# Reading a nanobody interface on an ester cyclase

Target, an ester cyclase from Actinomycetota (possibly one domain of it): MSEQNKALVRKYYEEVINGRNLDAVVDYFADERIVEGVRRGCFSYFTAFPDLHVSLDELIAEGTAVFLRSTLTGTHDGEYKGIPPTGRHVAAEAGEVFRVADGKFVGYWCLTNVAGLMRQITEEQVAAAAPATV

Starting nanobody: QVQLVESGGGLVQAGGSLRLSCAASGSISSFKLSGWYRQAPGKQRELVATITSGGTTNYADSVKGRFTISRDNAKNTVYLQMNSLKPEDTAVYYCRHDTIEGGEYQGYWGQGTQVTVSS

In silico complex, binder last:
Amino acid sequence: MSEQNKALVRKYYEEVINGRNLDAVVDYFADERIVEGVRRGCFSYFTAFPDLHVSLDELIAEGTAVFLRSTLTGTHDGEYKGIPPTGRHVAAEAGEVFRVADGKFVGYWCLTNVAGLMRQITEEQVAAAAPATV
Amino acid sequence: QVQLVESGGGLVQAGGSLRLSCAASGSISSFKLSGWYRQAPGKQRELVATITSGGTTNYADSVKGRFTISRDNAKNTVYLQMNSLKPEDTAVYYCRHDTIEGGEYQGYWGQGTQVTVSS
């Protein structure tokens, strides 16, 4: 059950988020209001960060709940929250809880570090140390 | 109702090239994201490439360097130039356009065009 629930979360991220298939959101979420919210939110990210990728850093399952800690990465190449593209590379962590019943998400909570994203795209550039060499 | 029609598929030998076209029944200038997807038999539909209305592109790793997506708003058409084709590229290819209208996400698929790459 826990492994099946974690596998559902991995499949969702592979197909919908990293695979850009927002039609498939309805196959994963039971509540139509959540489906539409997820579609709009993901579309906003895909247009602002066309190369966006989400890595799944930790999956923890207990009962019907799956907690995901993830990292969203991309390049700011489209408008995001009123800010025109800056070309900056960004990374932000997110935490999510999925509640699973009958092979679908029946509950969903998400918190993304938007403040960190906004800081990265609006922060004045500071002369940086050279990247670490191998 | 927006209709999308793919063309340019067919049979080609490995190492060959094809150019897919996706003609829309109306203006595509309002679509913020456009793309090409493909589906091989028994597999899930997978992303191939996207292009934003501003012209920024993104490619699946498996096609990067070989495929080029472009859009022409005057012709209401999105293209996929496929070079150095491999048998693994055999699939039905679908175009898609996406936007937000009236606060709601809207996405439109074409009917698909078959690409077959023989070894």
């Amino acid at each position: 059950m826990s492994e099946q629930n974690k596998a559902l979360v991995r499949k969702y991220y592979e197909e919908v988020i990293n695979g850009r298939n927002l039609d498939a959101v309805v196959d994963y979420f039971a509540d139509e209001r959540i489906v539409e919210g997820v579609r709009r939110g993901c579309f906003s990210y895909f247009t602002a960060f066309p190369d966006l990728h989400v890595s799944l850093d930790e999956l923890i399952a207990e009962g019907t709940a799956v907690f995901l800690r993830s990292t969203l990465t991309g390049t700011h190449d489209g408008e995001y929250k009123g800010i025109p593209p800056t070309g900056r590379h960004v990374a932000a962590e997110a935490g999510e809880v999925f509640r699973v019943a009958d092979g679908k998400f029946v509950g969903y909570w998400c918190l993304t570090n938007v403040a960190g994203l906004m800081r990265q795209i609006t922060e004045e550039q500071v002369a940086a140390a050279a990247p670490a060499t191998v | 109702q927006v209709q999308l029609v793919e063309s340019g598929g067919g049979l080609v030998q490995a190492g060959g090239s094809l150019r897919l076209s996706c003609a829309a029944s109306g203006s595509i200038s309002s679509f913020k994201l456009s793309g090409w997807y493909r589906q091989a038999p028994g597999k899930q539909r997978e992303l191939v490439a996207t292009i934003t209305s501003g012209g920024t592109t993104n490619y699946a790793d498996s096609v990067k360097g070989r495929f080029t997506i472009s859009r022409d708003n005057a012709k209401n058409t999105v293209y996929l130039q496929m070079n150095s084709l491999k048998p693994e590229d055999t699939a039905v290819y679908y175009c898609r356009h996406d936007t937000i209208e009236g606060g709601e996400y809207q996405g439109y698929w074409g009917q698909g065009t078959q690409v077959t790459v023989s070894s």

The site was mostly helical, including target residues L22, D23, E36, R39, R40, F43 and F46, with R20, P50 and D51 in loops. The nanobody's CDR1 and CDR3 gathered around target F43, its CDR2 lay against target P50, and its framework residues Y37 and L47 met target R20. Numbering runs sequentially along each chain rather than following an antibody scheme.

Every structure and binding outcome here was predicted by computer, not measured. All mutations were in the nanobody, and each trial was built on and compared with the reference, the best design up to that point.

## The CDR2 and CDR3 contacts

Trial 1 combined T56Y in CDR2 with D98F in CDR3. T56 had rested against target P50 and D77, and D98 against target F43. Versus the reference, predicted binding was weaker. The variant could not be placed reliably, so its contacts were unknown. Either aromatic ring may have been too bulky for its position, and neither mutation was kept.

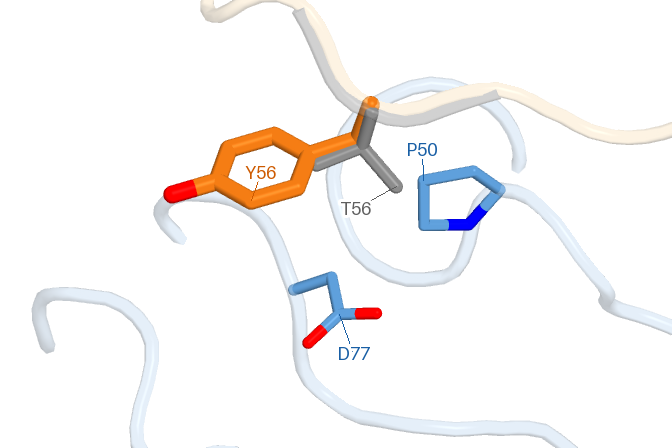
T56Y laid onto the earlier pose near target P50 and D77, with the old side chain gray, the new one orange and target residues blue. Dashes in these pictures mark polar contacts in a single prediction; some don't hold up in repeat predictions, and the text doesn't count them.

Trial 2 made R96G, at a CDR3 arginine that had formed a salt bridge with target D23. This mutation tended to worsen predicted binding, and no dependable pose emerged. Glycine has neither charge nor reach, so loss of the salt bridge was the likely cause, perhaps compounded by a looser loop. R96 stayed.

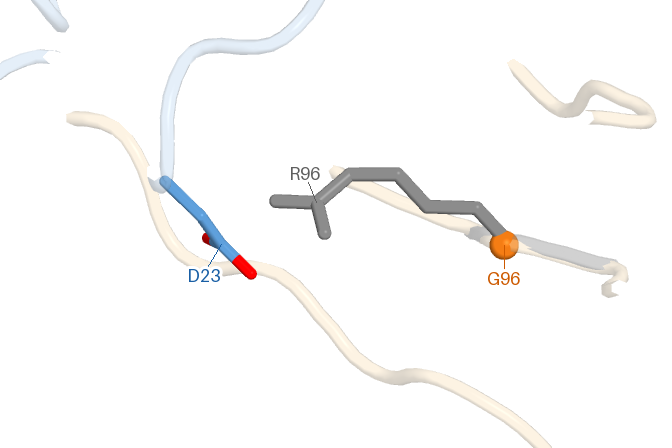
R96G laid onto the earlier pose beside target D23.

Trial 3 paired D98Y with G103K in CDR3, where D98 had leaned on target F43 and G103 had only grazed target R40. The modelled interface was plausibly less stable, and the nanobody's position became uncertain. Tyrosine may have crowded the space by F43, or lysine may have been repelled by R40. Both were dropped.

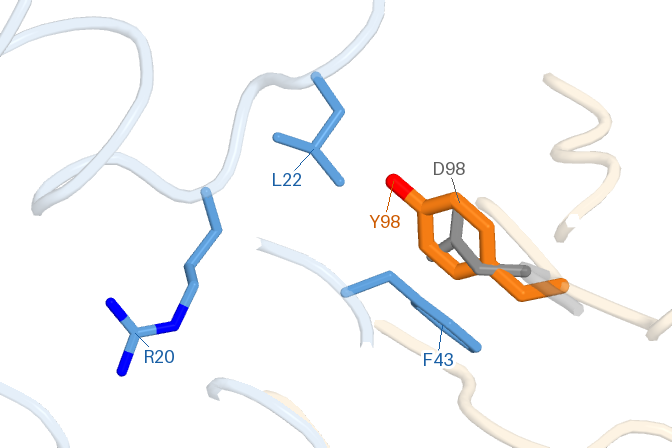
D98Y laid onto the earlier pose near target R20, L22 and F43.

Trial 4 made D98V and G103A, again replacing the aspartate on target F43 and the glycine near target R40. The variant was predicted to be affinity-lowering, had no trustworthy placement and was discarded. Since both new side chains were small, bulk seemed an incomplete explanation. Losing the acid at 98 or the backbone freedom at 103 might have mattered.

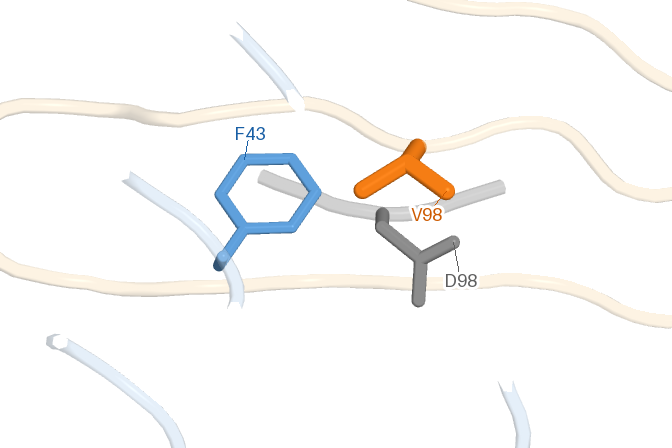
D98V beside target F43.

Trial 5 introduced T50K in CDR2 and T99R in CDR3. The threonines had brushed target P50 and F43, respectively. Carrying both mutations, the modelled complex appeared less stable than the reference and lacked a well-defined arrangement. Long, positive side chains may have been awkward on a surface already bearing several arginines. The starting design remained the reference.

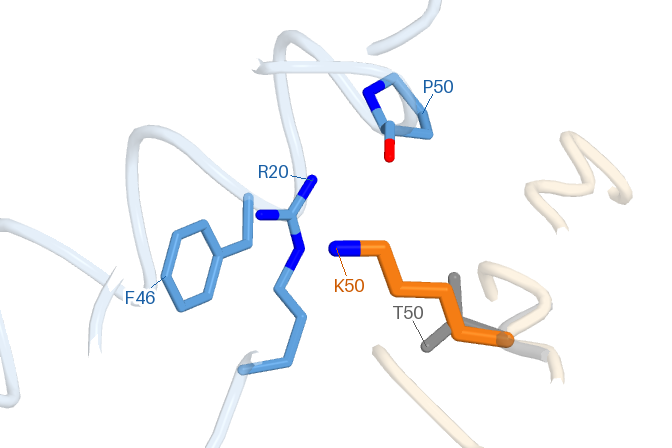
T50K laid onto the earlier pose near target R20, F46 and P50.

## CDR3 beside the target's F43 and R40

Trial 6 made D98E and G102N. D98 had lain against target F43, while G102 had made no lasting contact. Against the reference, predicted binding was far stronger, and both mutations were carried forward.

E98 still met F43, and N102 still had no consistent partner, so the contacts did not explain the gain. Glutamate keeps the negative charge while adding a methylene that might fit better against the ring, and asparagine might have restrained the loop. Neither was tested alone, so the credit belonged to the pair.

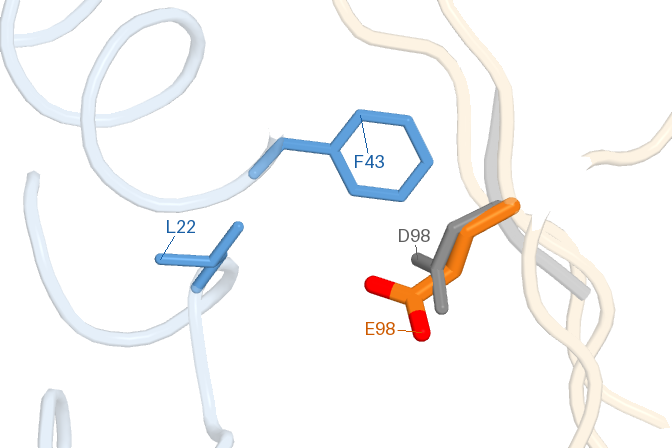
D98E near target L22 and F43.

Trial 7 made G103H, at a glycine that now lightly touched target E36 and R40. This mutation tended to leave predicted binding alone. H103 formed a backbone hydrogen bond with R40, an interaction that needs no particular side chain. The position could evidently accommodate more than glycine in this design, but without a clear benefit, so G103 stayed.

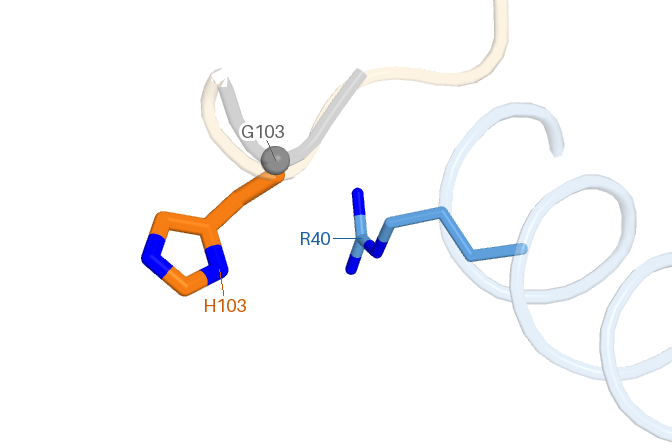
G103H beside target R40.

## Around the target's F43, P50 and D23

Trial 8 made K32Y in CDR1, where the lysine had rested on target F43. The modelled interface was plausibly far less stable, with no reliable pose to inspect. Lysine's flexible hydrocarbon stem can drape over an aromatic ring, and a rigid tyrosine may not have fitted the same space. The lost charge could also have contributed. K32 was retained.

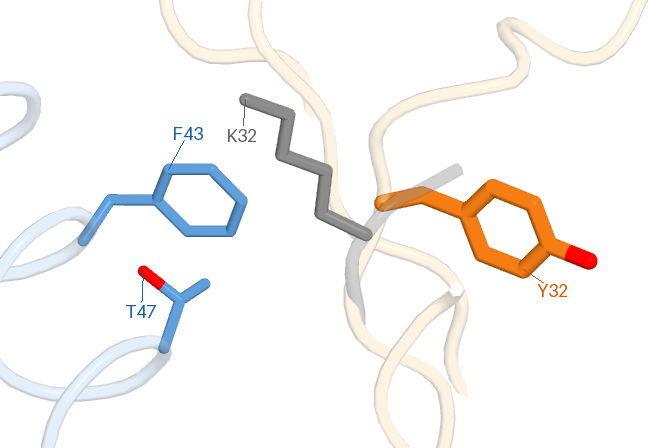
K32Y near target F43 and T47.

Trial 9 made T52R in CDR2, replacing a threonine that had sat against target P50. The variant was predicted to be strongly affinity-lowering, and its placement was unresolved. A compact threonine suits close contact with a proline ring, whereas arginine probably needed more room and a polar partner. T52 stayed.

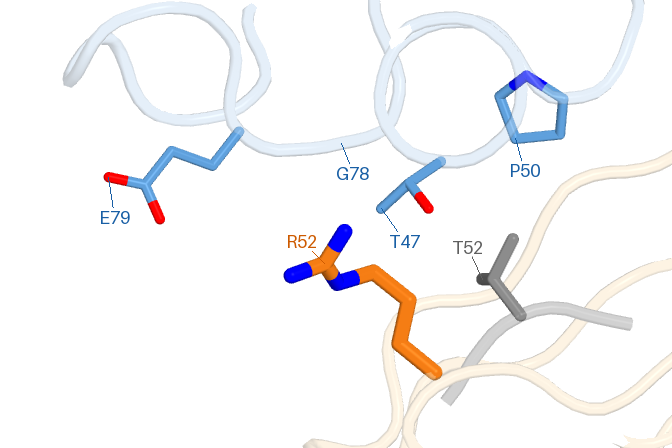
T52R near target T47, P50, G78 and E79.

Trial 10 made Y105I in CDR3. The tyrosine had spanned target L22, R39 and F43, with a backbone hydrogen bond to target E36. Carrying isoleucine, the modelled complex appeared far less stable than the reference and had no credible pose. A short, branched side chain probably could not cover the same surface as a broad, flat ring, however hydrophobic it was. Y105 was kept.

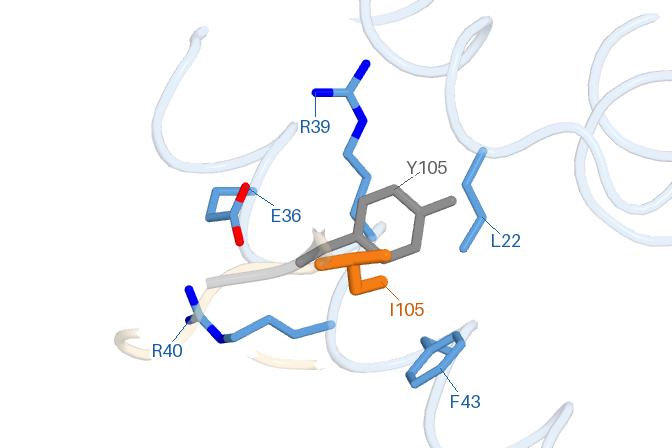
Y105I laid onto the earlier pose among target L22, E36, R39, R40 and F43.

Trial 11 joined L33I in CDR1 with R96K in CDR3. L33 had touched target F43, and R96 had been paired with target D23. Relative to the reference, predicted binding was stronger, and this variant became the new reference.

I33 reached target F46 as well as F43, while K96 preserved the salt bridge. Isoleucine's different branching may have suited the aromatic patch better, although the two mutations were never separated. Together with trial 2, the result suggested that position 96 needed a positive charge but did not need arginine specifically.

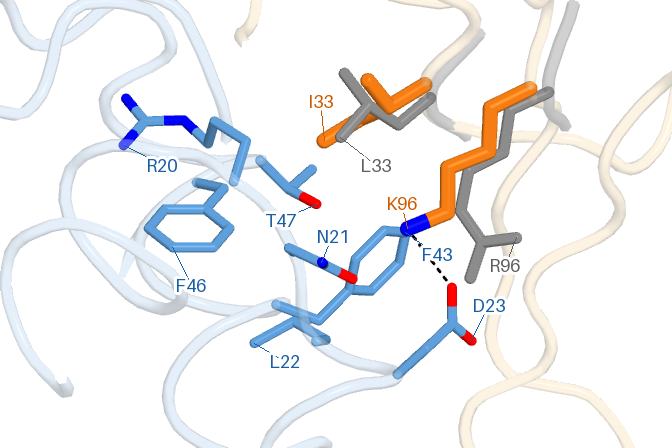
L33I and R96K, with nearby target residues including D23, F43 and F46.

## The CDR3 and CDR2 sides of the interface

Trial 12 made I100L in CDR3, where isoleucine had contacted target R40 and F43. The mutation tended to leave predicted binding unchanged. L100 held on to F43 but not R40, and the nanobody's W109 stopped packing against target D23. Those lost contacts apparently mattered little, and either aliphatic side chain served beside F43. The reference kept I100.

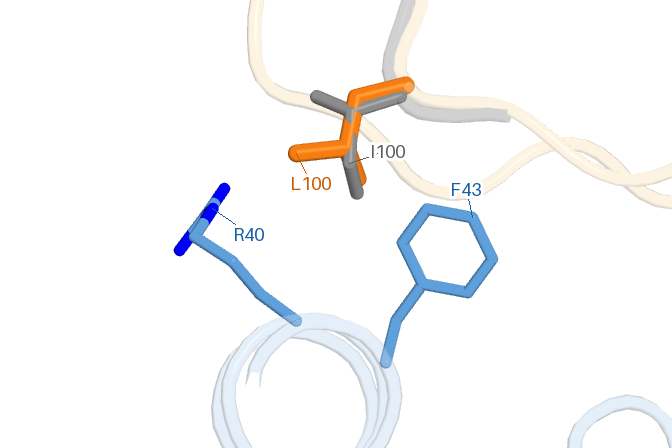
I100L beside target R40 and F43.

Trial 13 combined N58M in CDR2 with I100L. N58 had lain against target P50 and D51, and I100 against target R40 and F43. The modelled interface was plausibly far less stable, and no convincing pose was found. Because I100L alone had been neutral, suspicion fell on N58M: a longer, nonpolar methionine may have suited the acidic loop poorly. Neither mutation was kept.

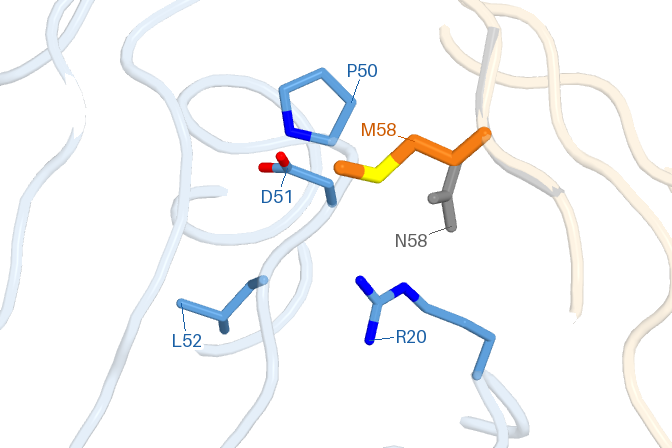
N58M laid onto the earlier pose near target R20, P50, D51 and L52.

Trial 14 made T56G in CDR2, removing a side chain that had touched target P50 and D77. The variant was predicted to be affinity-enhancing and became the reference.

G56 only skimmed P50. Elsewhere, the nanobody's L47 gained contact with target G19, while its N58 lost target P50 and its W109 lost packing against target D23. Glycine may have relieved crowding or let CDR2 bend more comfortably, allowing the nanobody to settle differently. Touching more of the target had not necessarily meant fitting it better.

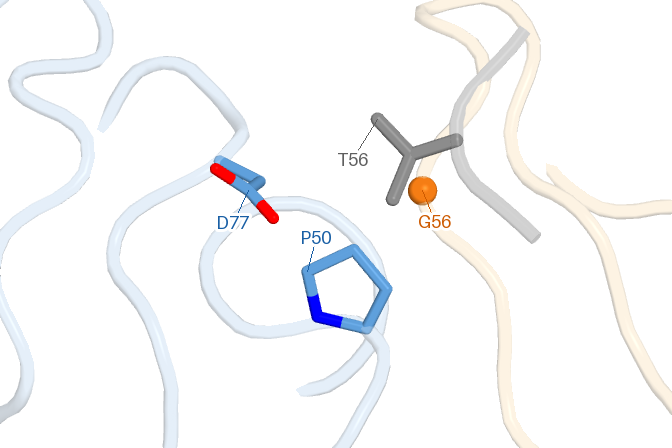
T56G near target P50 and D77.

Trial 15 made G56N and Y105H. G56 had been in faint contact with target P50, and Y105 had covered target L22, R39 and F43. Carrying both mutations, the modelled complex appeared less stable than the reference, and they were dropped.

N56 restored contact with target P50 and D77, while H105 kept tyrosine's neighbors and added a hydrogen bond to R39. These additions did not explain the decline. Renewed crowding at 56 or the smaller ring at 105 could have been responsible.

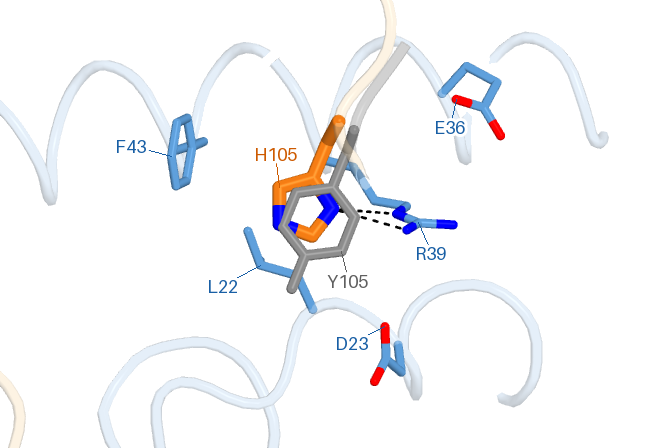
Y105H among target L22, D23, E36, R39 and F43.

## What the target wants from a binder

The best design came from trial 14 and carried L33I, T56G, R96K, D98E and G102N. It was predicted to bind far better than the start, with a confidently modelled interface.

Final nanobody: QVQLVESGGGLVQAGGSLRLSCAASGSISSFKISGWYRQAPGKQRELVATITSGGGTNYADSVKGRFTISRDNAKNTVYLQMNSLKPEDTAVYYCKHETIENGEYQGYWGQGTQVTVSS

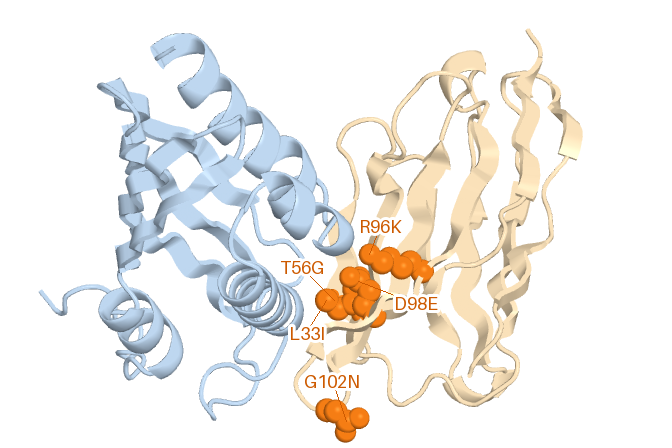
The final complex, with the target pale blue, the nanobody pale orange and side chains that differ from the start as orange spheres.

The predictions favored surrounding target F43 with flexible or aliphatic nanobody side chains: lysine at 32, isoleucine at 33, glutamate at 98, and isoleucine or leucine at 100. Tyrosine was preferred at 105, where it spanned target L22, R39 and F43. Position 96 called for a positive side chain facing target D23. The support for I33, K96, E98 and N102 came only from paired mutations.

Along the target's P50 loop, the predictions favored compact nanobody residues: threonine at 52, glycine at 56 and asparagine at 58. The framework's Y37 and W109 hydrogen-bonded to the target's R20 backbone and D23, respectively, though neither was varied.

The clearest things to avoid were tyrosine at 32, arginine at 52, glycine at 96, isoleucine at 105 and probably methionine at 58. Hydrophobic or aromatic replacements at 98 and added positive charges at 50, 99 and 103 were also disfavored, though only in combinations. Overall, the predictions favored keeping the salt bridge and the fit around target F43, while leaving room beside target P50.